Client: The target is mono-oxygenase ydhR from Pseudomonadota: MQDTPLFTEIVAFAIPQGMSRDEVLAAYAASAPIWREHPELIRKNYLLDLDGRRGGGVYLWRSRAAAVEAHGPAFRARINAAFGAEPAISIFETPLIVDNAPVPA

The starting nanobody, numbered sequentially like the target, is: QVQLVESGGGLVQPGGSLRLSCAASGFTFNVDIMNWVRQPPGKGLEWVSGITGFRNVATYADSVEGRFTIIRDNDKKMVYLQMTSLKTEDTAVYYCARENLFGPDTPFGGLTVEGQGTQVTVSS

Backbone model:
Amino acid sequence: MQDTPLFTEIVAFAIPQGMSRDEVLAAYAASAPIWREHPELIRKNYLLDLDGRRGGGVYLWRSRAAAVEAHGPAFRARINAAFGAEPAISIFETPLIVDNAPVPA
Amino acid sequence: QVQLVESGGGLVQPGGSLRLSCAASGFTFNVDIMNWVRQPPGKGLEWVSGITGFRNVATYADSVEGRFTIIRDNDKKMVYLQMTSLKTEDTAVYYCARENLFGPDTPFGGLTVEGQGTQVTVSS
Repeated sequence: MQDTPLFTEIVAFAIPQGMSRDEVLAAYAASAPIWREHPELIRKNYLLDLDGRRGGGVYLWRSRAAAVEAHGPAFRARINAAFGAEPAISIFETPLIVDNAPVPA
Repeated sequence: QVQLVESGGGLVQPGGSLRLSCAASGFTFNVDIMNWVRQPPGKGLEWVSGITGFRNVATYADSVEGRFTIIRDNDKKMVYLQMTSLKTEDTAVYYCARENLFGPDTPFGGLTVEGQGTQVTVSS
């Protein structure tokens, strides 16, 4: 019997001036079905800052290896090509979660 | 619902030219990276070219660079592949494919092949 640690990954990127808020949200929505089916991903929060200059994602992963594989060199190159800058990616161990979401009755 | 319809293939001699077309329907065309992939006879899928939606940055496989040009028209929801200096090794079924901008790394970078493709045959 083993407890497997969870991992939090933060991806952040600058949104180019030619890309509207609605276009970012459409691109987020387009990716959601693929992430919904990812067996190692527990949760993804899509991020968009209040002034629309930066976006990103916060991922809760079952393993560090899955996070690294999902956001490897091809992903970084894809964002750089599309946005003109590489994303910032940080991975943390997640030793504790507090979840205050209501559970169904 | 997304549909991708490829056309423009045919039989051409080595050194010839063809222009492939991909008609897209559905939303988010402007945000997706659009790609051409091909399947040579008896082989698996091979990436050919891609183009970003917002900056129109085009990339090419080494085997086609300098000979093929990818073009997108977001207003008409069209992607084209202008092929010149065709070689017998370019013989394949060609598909256009959507690449998810924010999806995970996968083989083919998250590409989705949706159409029946268009056959290109380069033969003397």

Consultant: All structures and binding changes here are computed predictions, not measurements.

Client: What does T52Y+E99Q+D105L do to the nanobody?

Consultant: The modelled interaction gets weaker. Binder E99 and D105 lose their salt bridges to target R78, and leucine cannot reproduce D105's hydrogen bonds to the target backbone at G72, A74 and F75. These losses probably outweigh Y52's added contact with R78.

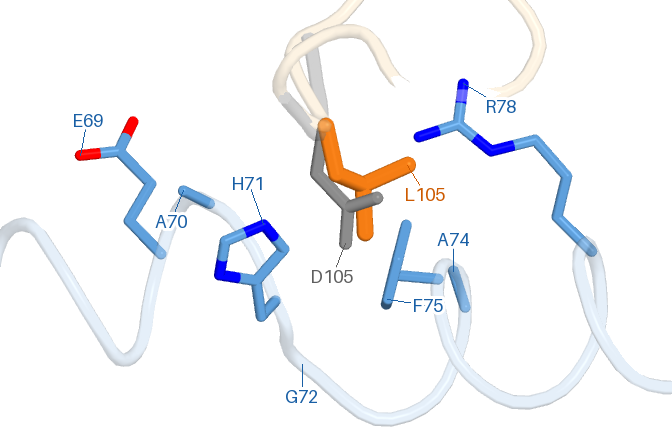
D105L, old side chain gray and new orange, beside target G72, A74, F75 and R78 in blue. These views use one predicted model apiece and draw its polar contacts as dashes; some don't hold up in repeat predictions, and the text doesn't count them.

Client: And I33Y+F102L+D105T?

Consultant: It scores below the baseline. Y33 still touches target R78, but the smaller L102 misses target I79 and F83, and T105 gives up the salt bridge and most of aspartate's hydrogen bonding.

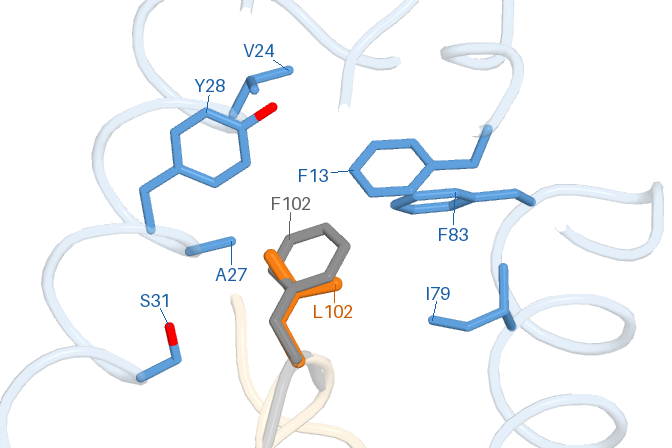
F102L among target F13, Y28, I79 and F83.

Client: How about V57M+L101Y+G109E?

Consultant: This mutant is inferior by the score. Tyrosine loses leucine's contact with target I79, perhaps fitting that hydrophobic patch less well. M57 and E109 offer the target little.

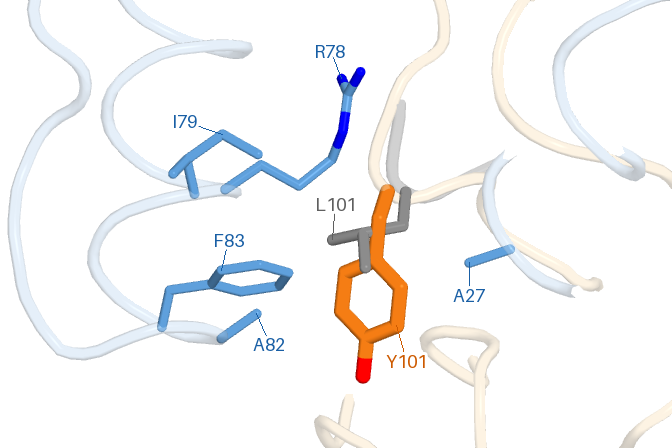
L101Y near target I79, A82 and F83.

Client: What happens with F54N+N100F+F102Y?

Consultant: It is predicted to be severely damaging. No reliable placement emerges, so the new contacts are unknown. Binder F54 normally covers target M19, and F102 sits among target F13, Y28 and F83, where added polarity may be unwelcome.

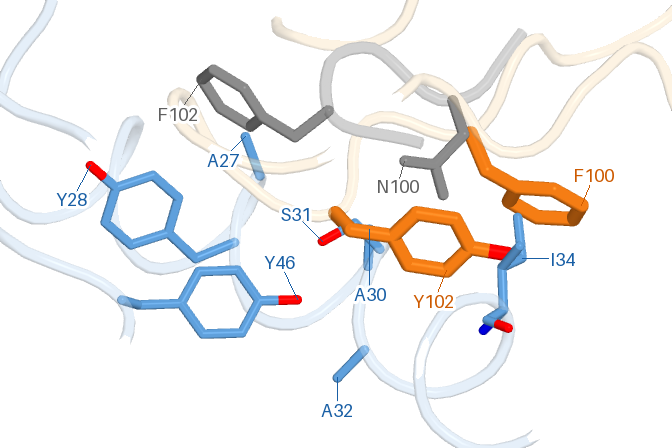
F102Y+N100F overlaid on the earlier pose, near target Y28, S31 and I34.

Client: And N56L+V57S+A58T+N100S?

Consultant: The score is essentially unchanged, and the baseline stays. S57 meets target A81, while S100 keeps only target S31, suggesting that N100's hydrogen bonds are dispensable.

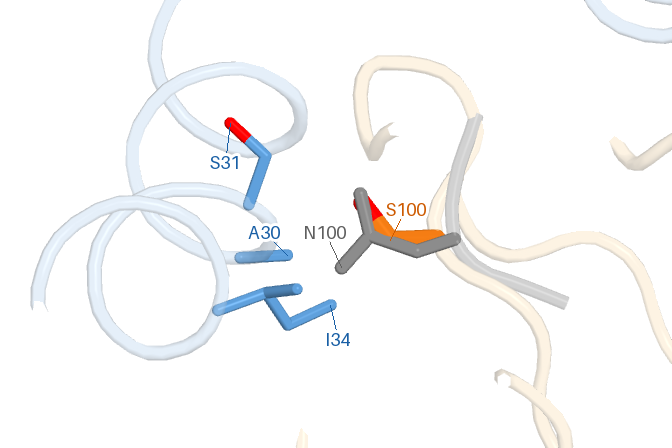
N100S beside target A30, S31 and I34.

Client: What about N100F+L101E+P104M?

Consultant: It scores far below the baseline, with no dependable binding geometry. Putting a charge where binder L101 meets target I79, A82 and F83 is one plausible cause.

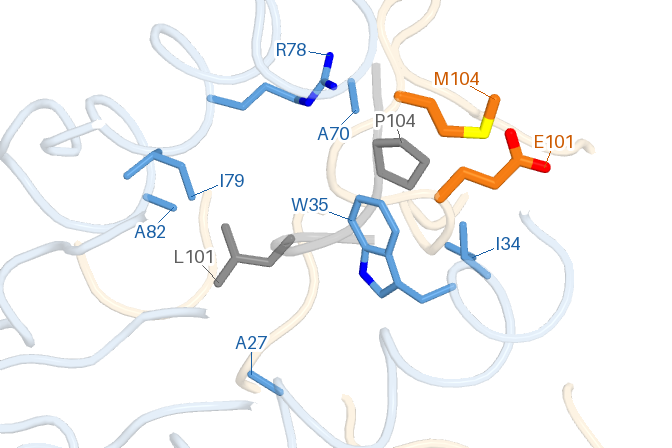
P104M+L101E near target I34, W35 and I79.

Client: How does N100R+F102L+P104Y fare?

Consultant: It is predicted to be tolerated, but isn't kept. L102 again misses target I79 and F83, and R100 touches only target I34. Y104 retains proline's contacts and adds target H38, possibly compensating.

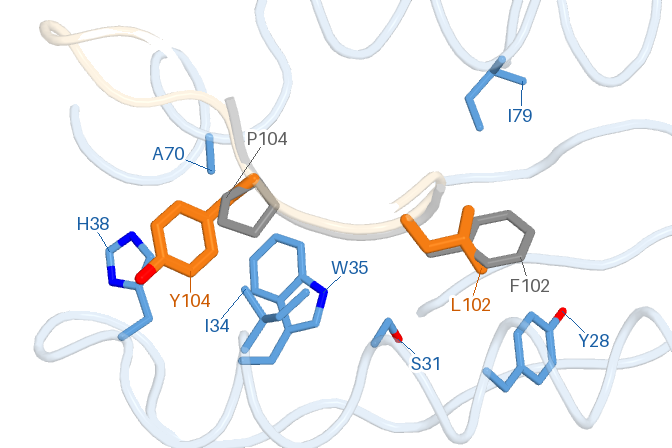
F102L+P104Y with target Y28, W35 and H38.

Client: And F54N+F102W+P104N?

Consultant: The modelled interaction gets much weaker, and the placement is uncertain. Tryptophan may overfill the site binder F102 occupies, while the asparagines replace hydrophobic residues lying against target M19, I34 and W35.

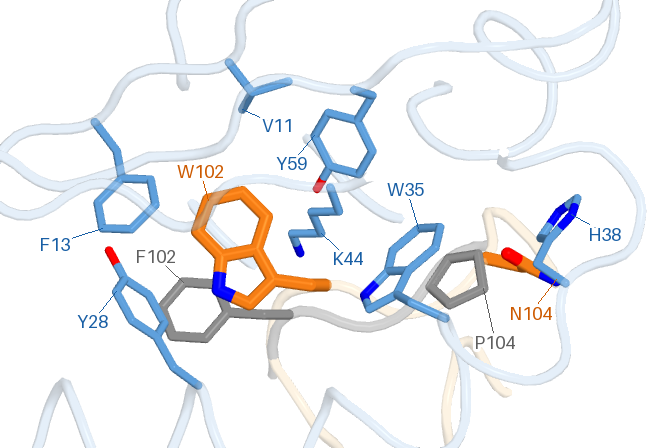
F102W+P104N near target F13, Y28 and W35.

Client: What of D32K+L101I+F102Y+G103H?

Consultant: It is far inferior by the score, without a trustworthy pose. The backbone of binder residues 101–103 normally hydrogen-bonds to target W35 and R78, and replacing the flexible glycine might distort it.

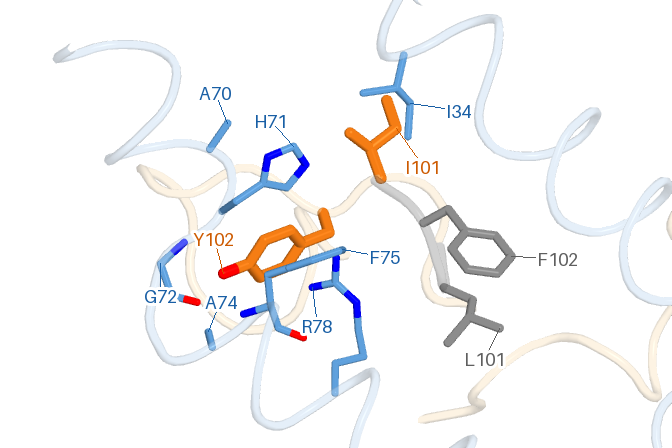
F102Y+L101I overlaid on the earlier pose, with target I34, F75 and R78.

Client: And N100Y+F102G+D105H?

Consultant: Heavy damage is predicted. The new contacts can't be established, but the mutant lacks both the F102 ring and the D105 carboxylate, likely the binder's hydrophobic and polar anchors.

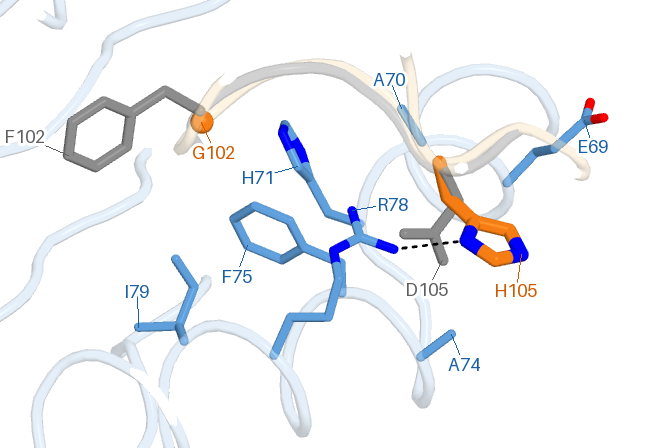
D105H+F102G near target A70, F75 and R78.

Client: What does V31Y+T52I do?

Consultant: It scores below the baseline. Y31 adds target A26, I52 keeps target A81 and A82, and binder R55 trades contact with target F83 for a hydrogen bond to A82. These contacts don't explain the drop.

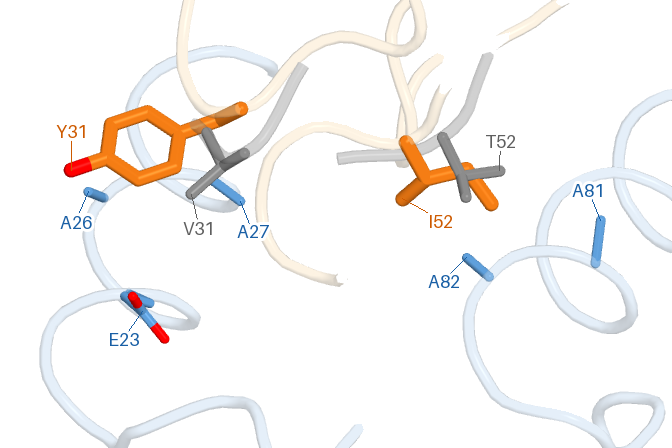
V31Y+T52I beside target E23, A26, A81 and A82.

Client: How about T28V+N100I+G109W+G110N?

Consultant: The modelled interaction gets stronger, making this the baseline. I100 exchanges asparagine's hydrogen bonds for nonpolar packing along the target helix at A30, S31 and I34, which plausibly suits that surface. V28 settles against target A26, and binder N30 gains a hydrogen bond to target E23. W109 and N110 make no consistent contact, and no mutation can be credited alone.

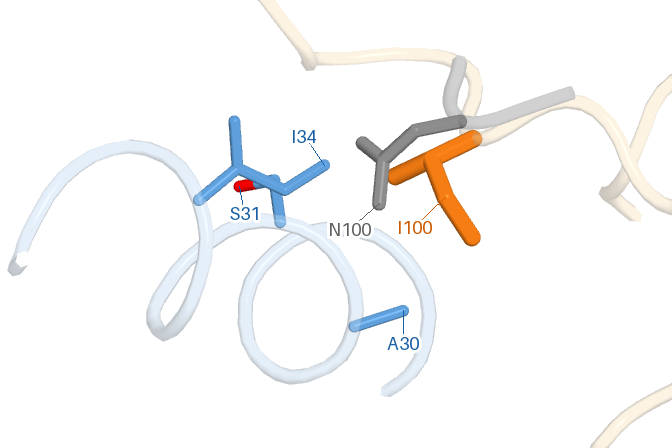
N100I against target A30, S31 and I34.

Client: And N30R+N56L?

Consultant: This is predicted to be advantageous, and both carry forward. The long, positive R30 turns the hydrogen bond with target E23 into a salt bridge. That is the likelier contributor, since binder position 56 has no stable target contact before or after.

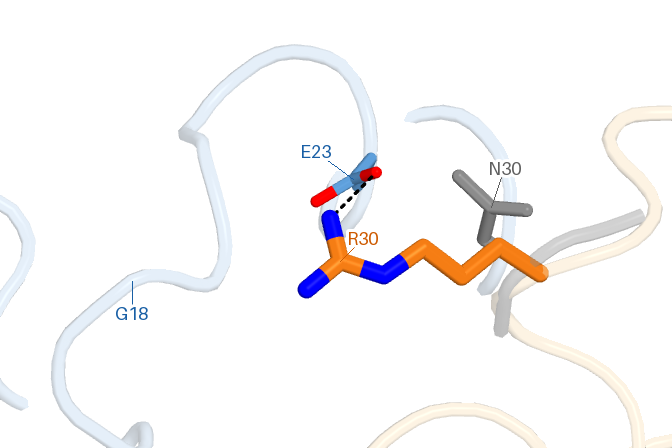
N30R with target G18 and E23.

Client: What about V28T+D32F+F54I?

Consultant: It scores above the baseline and replaces it. F32 reaches target A30, which aspartate did not hold, perhaps extending the hydrophobic cover of that helix. I54 keeps target M19 while releasing P16 and G18, and the restored T28 still touches target A26.

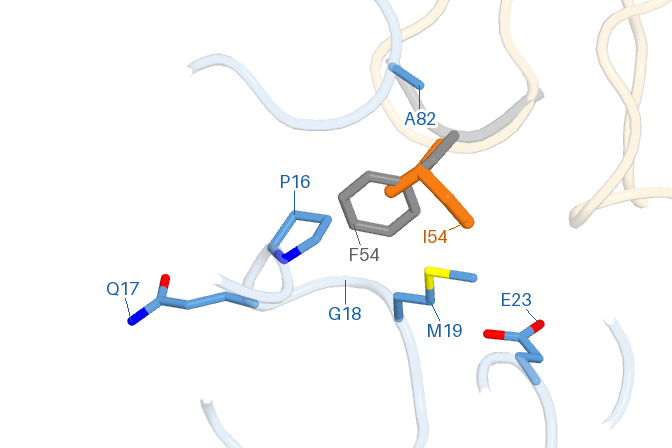
F54I near target P16, G18 and M19.

Client: And T52M+I54F+R55Y+L101W?

Consultant: The modelled interaction gets far weaker. Y55 loses arginine's hydrogen bond to the target A81 backbone. W101 reaches further, adding target M19, A27 and I79, but binder V31 and E99 lose contact with target M19 and R78, respectively. The extra bulk may displace neighbors.

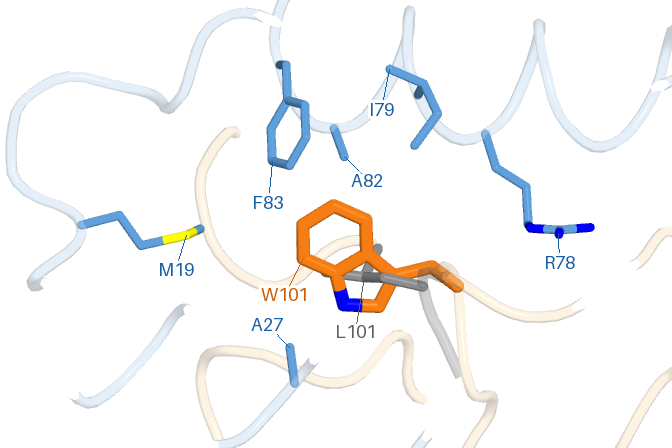
L101W among target M19, A27, I79 and F83.

Client: How does T28Y+I54N+I100V compare?

Consultant: It is inferior by the score. Binder Y28 and V100 keep their predecessors' partners, whereas polar N54 lets go of target M19, and binder W109 loses a contact it now has with target I34. Reduced hydrophobic packing may be responsible.

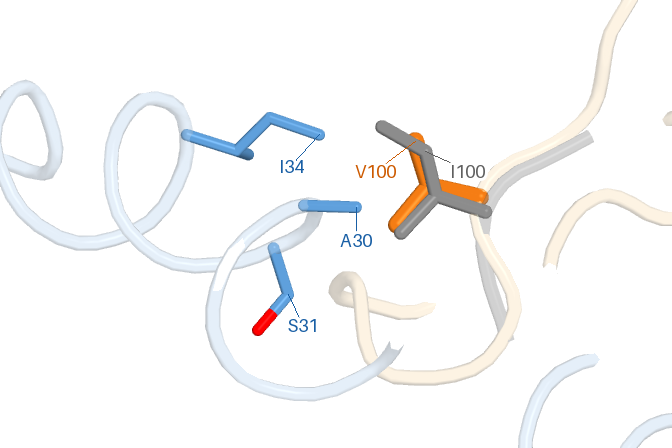
I100V beside target A30, S31 and I34.

Client: And R30D+V31K+F102L+P104E?

Consultant: It scores far below the baseline and can't be placed reliably. D30 would bring a like charge toward target E23, while K31 and E104 would put charges against target M19 and W35, all potentially costly.

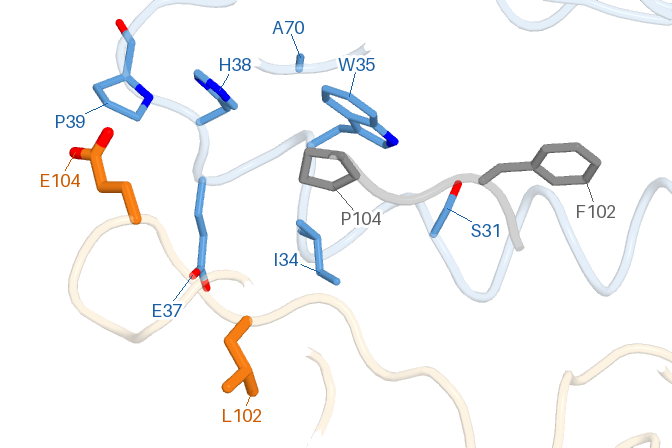
F102L+P104E overlaid on the earlier pose, near target I34, W35 and H38.

Client: What happens with L101D+F102L+P104A+D105E?

Consultant: It is predicted to be very damaging. The binder shifts, its loop losing the backbone hydrogen bonds to target W35 and R78. D101 leaves target A82 and F83, and E105 only grazes the site aspartate held, so keeping that charge seems insufficient here.

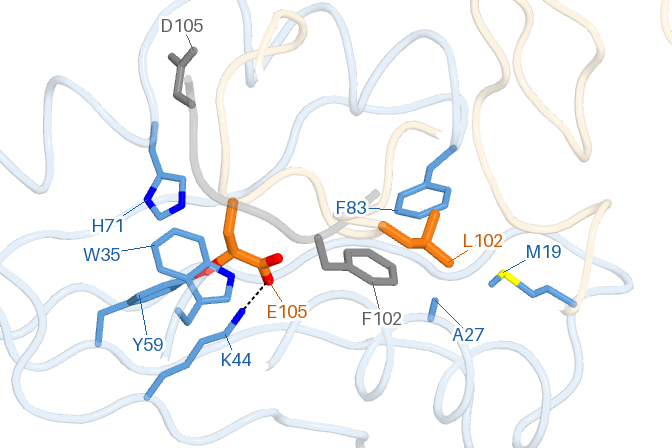
D105E+F102L, with the old binder overlaid on the new pose, near target W35, H71 and F83.

Client: And R30F+I54F+V57T+N110G?

Consultant: The modelled interaction weakens. F30 touches target E23 but cannot form arginine's salt bridge or its hydrogen bond to target G18, and binder V31 loses target M19 and E23. Broader F54 packing and a T57 hydrogen bond to target A81 apparently don't compensate.

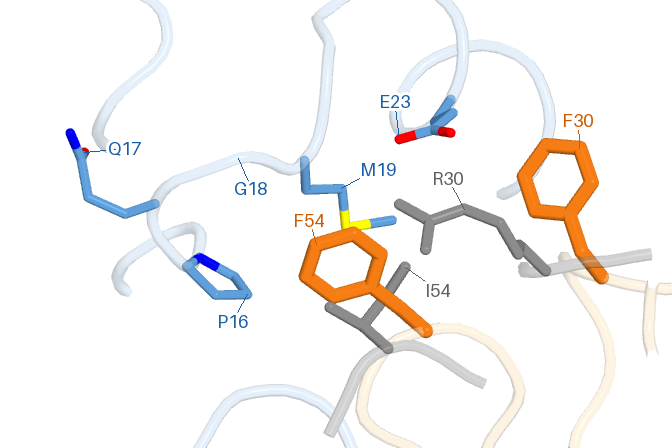
I54F+R30F near target G18, M19 and E23.

Client: Which design comes out best?

Consultant: The one carrying N30R+D32F+F54I+N56L+N100I+G109W+G110N, which scores far above the start and has a confidently predicted interface: QVQLVESGGGLVQPGGSLRLSCAASGFTFRVFIMNWVRQPPGKGLEWVSGITGIRLVATYADSVEGRFTIIRDNDKKMVYLQMTSLKTEDTAVYYCAREILFGPDTPFWNLTVEGQGTQVTVSS

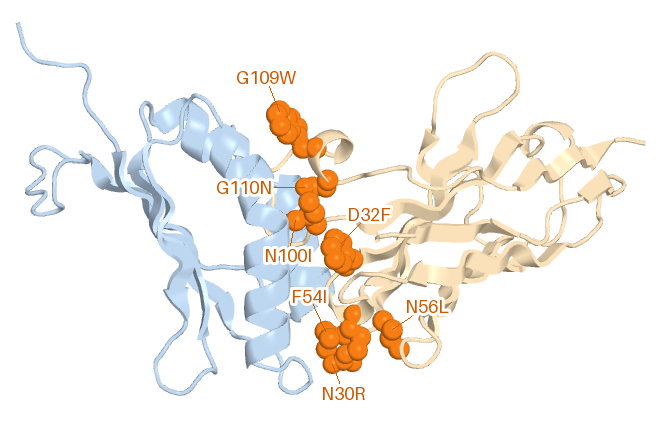
The final complex, target pale blue and binder pale orange, with mutated side chains as orange spheres.

Client: So what does this target want from a binder?

Consultant: The predictions favor preserving the binder's central loop: L101 against target A82 and F83, F102 among the target's aromatic residues, G103 bonding through its backbone to target R78, and D105 hydrogen-bonding to the target backbone around G72. Around that, they favor arginine at binder position 30 for target E23, arginine at 55 for the target A81 backbone, and hydrophobic side chains at 32, 54 and 100 for target A30, M19 and I34.

They disfavor replacing binder D105, acidic or aromatic residues at 101, aromatics at 100 and asparagine at 54. At 102, leucine is tolerated in one combination, while tyrosine, tryptophan and glycine appear only in mutants scoring far lower. Because the mutations come in groups, each of these preferences remains an inference.